# Minibinder variants against a Rhodococcus DNA topoisomerase

The target is DNA topoisomerase (ATP-hydrolyzing) from Rhodococcus.

Target sequence: MQNPEVTSRLAALDAVLWAIDNRHELDDLALASANEAELVAELQRLHGFTDEQCGFVVTSSARVLTQQYRNKIAAEREEALKDLRD

Starting binder: SKEEIEKAIENAKLLIRLYGNLMNWIATLIKSAEKSGKLSEDWKEFLELYYEIAKNAKAEAEERLKEAEEAS

In silico complex, binder last:
């Protein structure tokens, strides 16, 4: 059985990394949306994100797009994957 | 219009709920990482960053709700 705490941590990290790595898609979806509620609904429809994952995605700002922050997030994900194996 | 105001109220309530849920989830992630000894300084800084962003976004949605209710 997978550890629920590790699975939740991975879900959060996956959402943030998706937002960083797919910023152009995110921006395109936002520009096509009338409001934030529509953007959230579209993210859930297209990518199956939970409400909480959508929260991470839509609050990701330019400051987390830097290589410094991405490296920190990727390292945390690698640590969580190691924890999942154990 | 009345329809626009009602939709603005509904959208603001959705966002208040979404950001409140995000704040709760982040608090849970911090607590569980502390309990398991996995709350690195980087992970903590990252979670606190998003918590503050969610808190501000929730407050903004609350202001939009207040404005929409006053307009109704």
């Amino acid at each position: 059985m997978q550890n629920p705490e590790v699975t939740s941590r991975l879900a959060a990290l996956d959402a943030v990394l998706w937002a960083i790595d797919n910023r152009h898609e995110l921006d395109d979806l936002a520009l096509a949306s009338a409001n934030e509620a529509e953007l959230v609904a579209e993210l859930q429809r297209l990518h199956g994100f939970t409400d909480e994952q959508c929260g991470f995605v839509v609050t990701s700002s330019a400051r987390v797009l830097t290589q410094q922050y991405r490296n920190k997030i990727a390292a945390e994900r690698e640590e969580a994957l190691k924890d999942l194996r154990d | 219009s009345k329809e626009e105001i009602e939709k603005a109220i509904e959208n603001a309530k959705l966002l208040i709920r979404l950001y409140g849920n995000l704040m709760n989830w982040i608090a849970t992630l911090i607590k569980s990482a502390e309990k398991s000894g996995k709350l690195s300084e980087d992970w903590k800084e990252f979670l606190e960053l998003y918590y503050e962003i969610a808190k501000n976004a929730k407050a903004e949605a609350e202001e939009r709700l207040k404005e929409a209710e006053e307009a109704s």

All structures and changes in binding described here are computational predictions, and none has been measured.

## Helix 1 near target E5 and S8

Round 1 tests S32R in binder helix 1, which ranks about level with the starting design. Arginine keeps the contact that serine makes with target E5 and adds a hydrogen bond to target S8. The extra bond brings no net gain, and S32 stays.

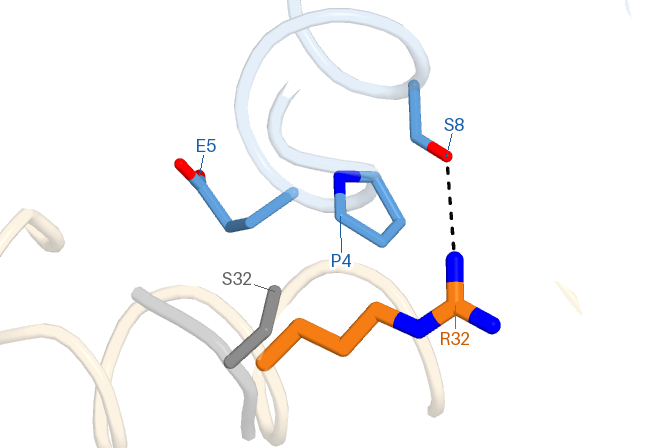
S32R beside target P4, E5 and S8, with the old side chain in gray, the new one in orange and target residues in blue. Dashes in these pictures mark polar contacts in a single prediction; only those that persist from model to model count as bonds in the text.

In round 2, S32V leaves predicted binding essentially unchanged. Valine rests against target E5 as serine does, suggesting that this contact does not need a hydroxyl group.

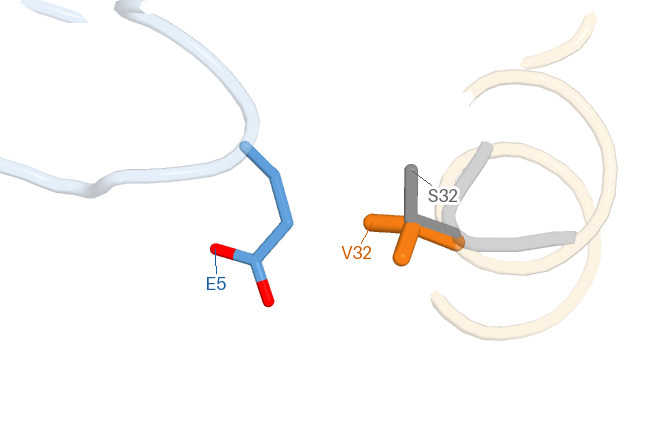
S32V next to target E5.

Round 3 introduces W25Q, which is computed to be neutral. Tryptophan spreads across target S8, A11, A12, E52 and F56, whereas glutamine reaches only E52. Binder L18 gains a contact with target D51, but the contacts do not clearly explain why losing the ring costs so little. W25 is retained.

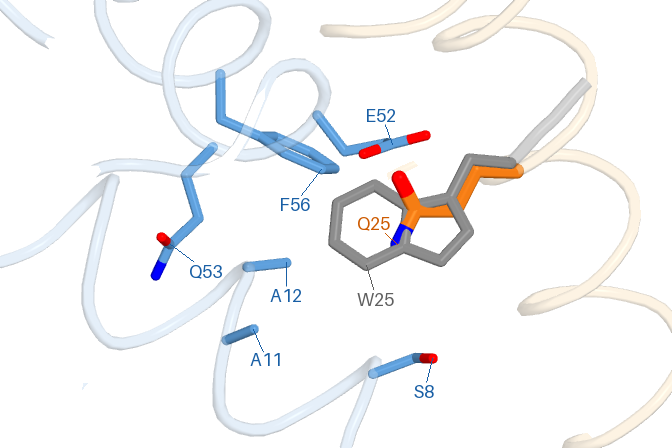
W25Q with target S8, A11, A12, E52, Q53 and F56.

## Both helices, around target K72, F56 and E5

D42N, on binder helix 2, makes no appreciable difference to the ranking in round 4. Aspartate lies against target K72 without forming a salt bridge. The asparagine variant cannot be placed reliably, so its contacts are unknown.

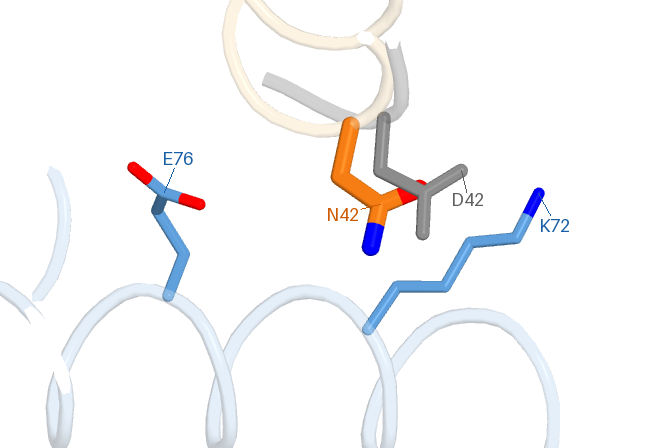
D42N near target K72 and E76.

The calculation is indifferent to L47F in round 5. This helix 2 leucine only grazes target F56, and phenylalanine, though larger, finds no consistent partner on the target. The starting design remains the best so far.

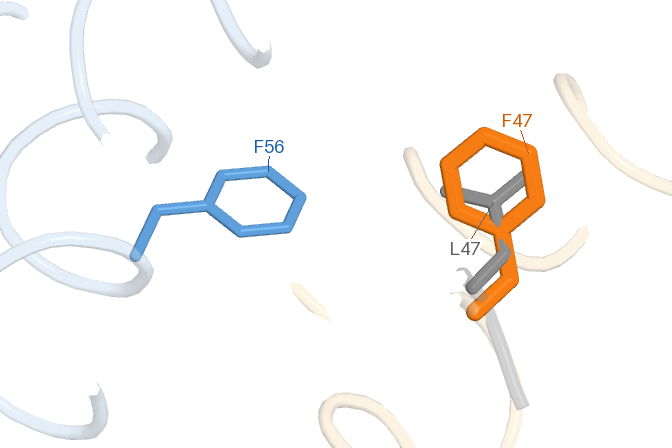
L47F alongside target F56.

Round 6 makes the helix 1 mutation L22E, which is predicted to weaken binding. Leucine covers target G55 and F56, a backbone and aromatic surface suited to a nonpolar side chain. The variant's modelled position is uncertain, but burying a charge there is a plausible cost. L22 stays.

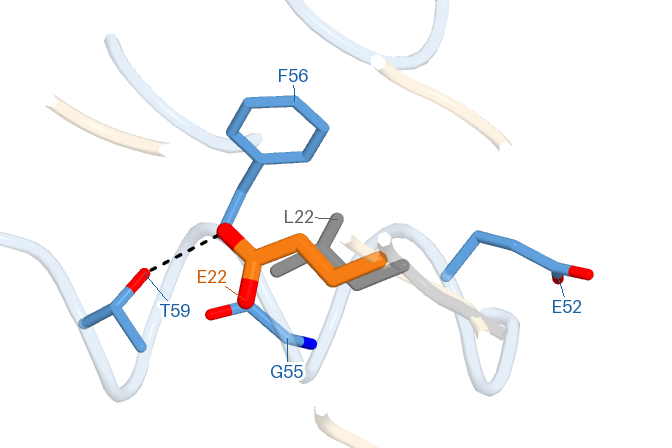
L22E among target E52, G55, F56 and T59.

In round 7, S32H ranks about the same as the starting design and is not adopted. Histidine touches target E5, as serine, arginine and valine do, so the position appears tolerant of both size and polarity.

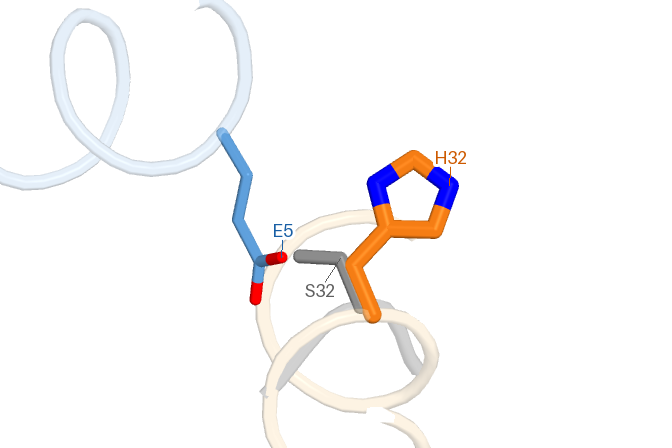
S32H facing target E5.

## Helix 1 at target D51

Round 8 tests L18V, which is predicted to strengthen binding greatly. Leucine contacts target V40, while the shorter valine sits against target D51. Around it, binder L14 takes over the V40 contact, and binder R17 and N21 form a salt bridge and a hydrogen bond, respectively, with D51. Binder E45 loses its salt bridge to target K72, and binder Y50 its contact with target V16.

The smaller side chain may let helix 1 settle where its neighbors meet the target better. The R17 bridge alone is unlikely to account for the gain, since it also appears with S32H. The V18 variant becomes the best design so far.

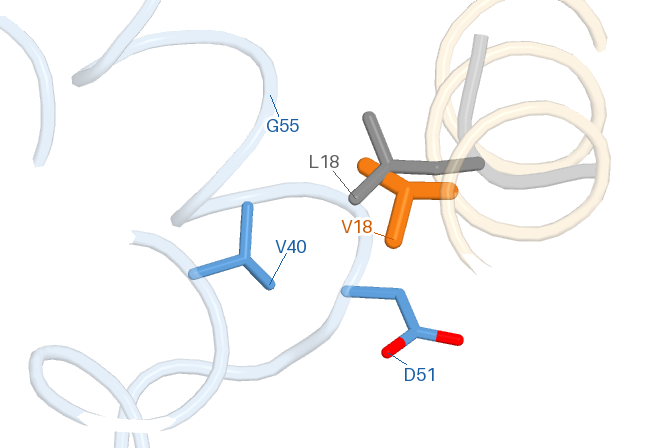
L18V with target V40, D51 and G55.

N21Y, made on that design in round 9, ranks lower. Asparagine donates a hydrogen bond to target D51 and touches target E52. Tyrosine lies against both acids but lacks the bond, which suggests that a well-placed donor matters more here than added surface. N21 is kept.

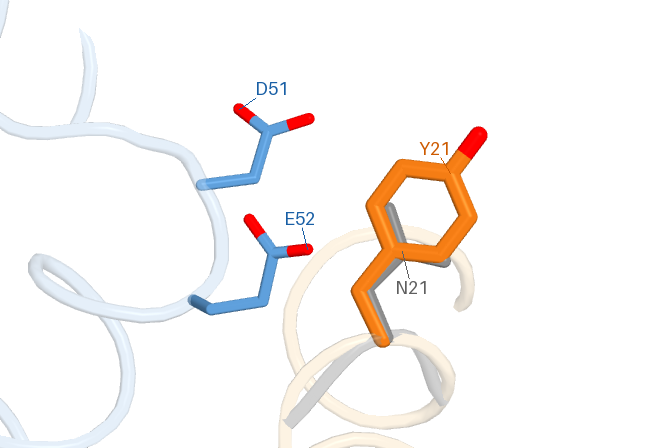
N21Y beside target D51 and E52.

## Helix 2 at target F56 and K72

In round 10, Y50T is favored by the calculation. Tyrosine contacts target F56, T59 and S60 and hydrogen-bonds to S60, whereas threonine touches only F56. Elsewhere the changes are mixed: binder L29, K38 and W43 gain contacts with target R9, D83 and A12, respectively, while others lapse, including that between binder L14 and target V40. The ring may crowd this site, although the contacts do not establish a cause. T50 is carried forward with V18.

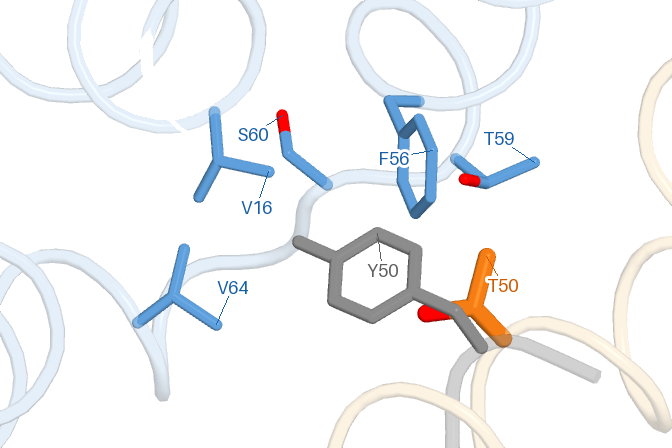
Y50T with target V16, F56, T59, S60 and V64.

Round 11 applies D42N to the updated design, where it is computed to be unfavorable. Aspartate now forms a salt bridge with target K72, and neutral asparagine keeps the contact but loses the charge pairing. The absence of that bridge in round 4 may explain why the same mutation is harmless there. D42 stays.

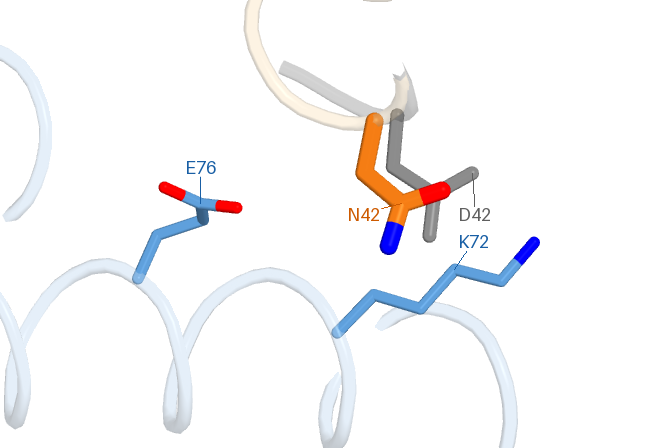
D42N in the updated design, near target K72 and E76.

## Helix 1 from target D51 to E36

N21I ranks far worse than the best design so far in round 12. No dependable arrangement emerges for the variant, so its contacts cannot be compared. An isoleucine side chain cannot replace asparagine's hydrogen bond to target D51, and probably suits this acidic patch poorly.

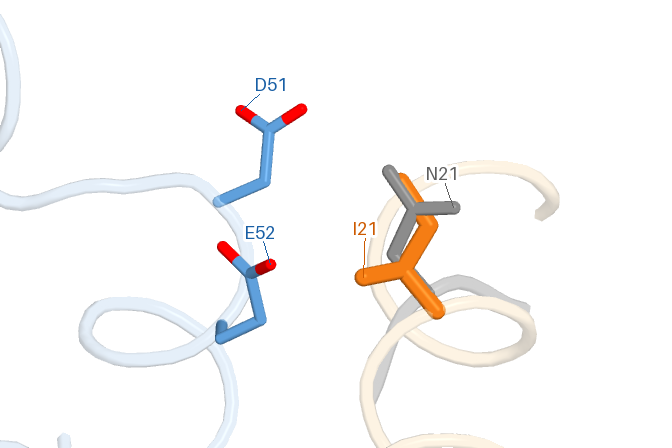
N21I opposite target D51 and E52.

Round 13 tests the reversion V18L, which is strongly disfavored by the calculation. Leucine trades the target D51 contact for target V40 again, and binder Y19 loses touch with target V58. Valine thus outranks leucine with either tyrosine or threonine at binder position 50, supporting the inference that the shorter side chain fits better.

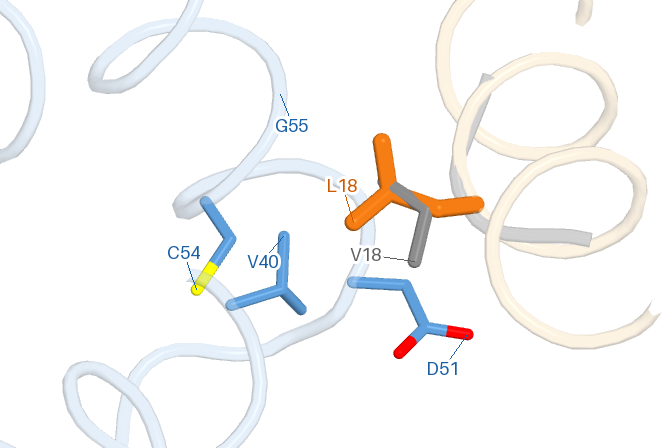
V18L among target V40, D51, C54 and G55.

In round 14, L15N is predicted to weaken binding sharply. Leucine lies across target E36 and A37; asparagine hydrogen-bonds to E36 but gives up A37. Further along the helix, binder N21 loses its bond to target D51, and binder L22 its contact with target E52. Nonpolar packing at position 15 may help seat the helix in a way the new bond cannot. The best design so far is unchanged.

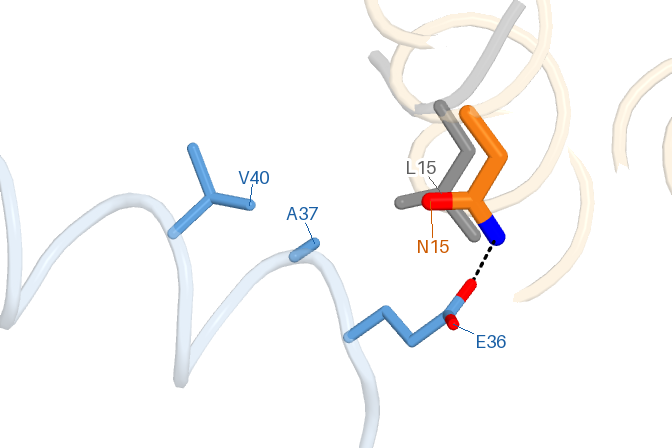
L15N with target E36, A37 and V40.

## Helix 1 from target R9 to E52

Round 15 introduces L29H, which ranks higher. Leucine contacts target S8, R9 and F56, and histidine keeps only R9. Binder W25 also sheds some packing, but binder L14 gains target V40 and A41, and binder N21 now rests against target D51. A more polar side chain may suit the surroundings of R9, or the benefit may arise further along the helix. H29 joins V18 and T50 in the best design so far.

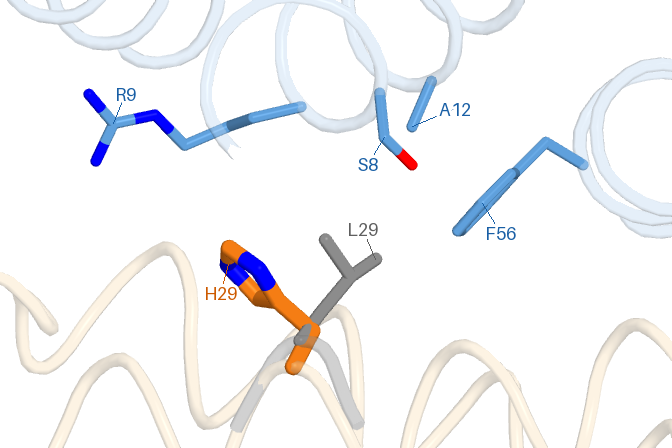
L29H near target S8, R9, A12 and F56.

The calculation disfavors W25D in round 16, and it is not kept. Aspartate preserves the hydrogen bond to target S8 and the contact with target E52, but loses target R9, A12 and F56. Because glutamine is tolerated in round 3, loss of the ring may not be the whole explanation. Repulsion from E52 is plausible, though the two mutations are made on different designs.

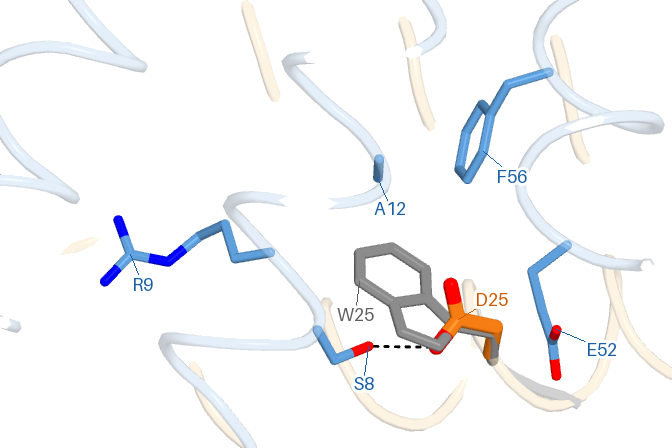
W25D with target S8, R9, A12, E52 and F56.

Round 17 tests N21G, which ranks worse and is set aside. Glycine loses both the hydrogen bond and the packing with target D51 and merely brushes target E52, while binder L14 parts from target A41. Glycine also tends to destabilize helices, but the missing amide is common to every replacement tried here and is the simplest explanation.

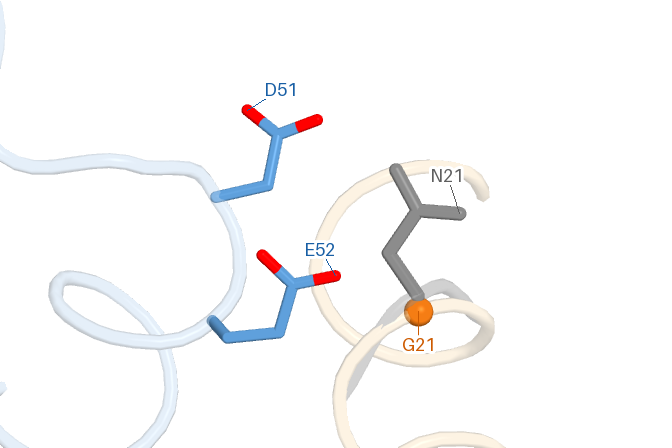
N21G next to target D51 and E52.

## The whole interface

The best design overall carries L18V, L29H and Y50T. It ranks far higher than the starting design, and its interface is predicted with confidence.

Final binder: SKEEIEKAIENAKLLIRVYGNLMNWIATHIKSAEKSGKLSEDWKEFLELTYEIAKNAKAEAEERLKEAEEAS

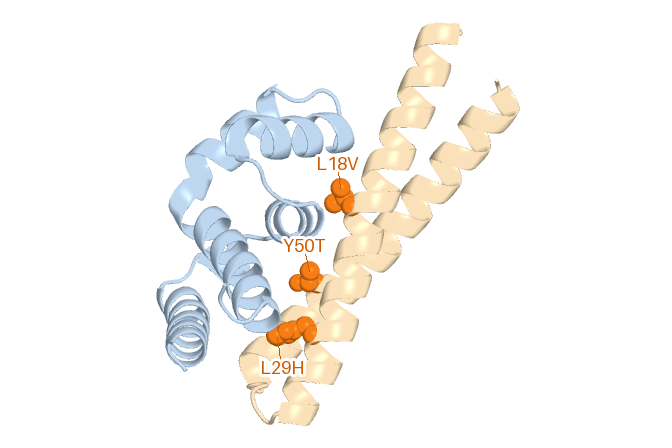
The final complex, with the target in pale blue, the binder in pale orange and the side chains changed by L18V, L29H and Y50T as orange spheres.

The predictions are most sensitive to the stretch of binder helix 1 around target D51. They favor valine over leucine at binder position 18 and asparagine at 21 as a hydrogen-bond donor, with binder R17 supplying a nearby salt bridge. On either side they favor nonpolar packing: binder L15 against target E36 and A37, and binder L22 over target G55 and F56.

Elsewhere on the binder, the calculation prefers histidine to leucine at 29, threonine to tyrosine at 50, and aspartate at 42 when it can pair with target K72. Position 25 accepts tryptophan or, in the starting design, glutamine, and positions 32 and 47 are indifferent to the mutations tried. Binder Y19, W43 and F46 also line the modelled interface, but their importance is untested.

The predictions disfavor acidic side chains at binder positions 22 and 25, asparagine at 15, and tyrosine, isoleucine or glycine at 21. Broader contact by a single residue is a poor guide against this target, since the favored mutations keep the side chain compact and coincide with altered contacts elsewhere along the binder.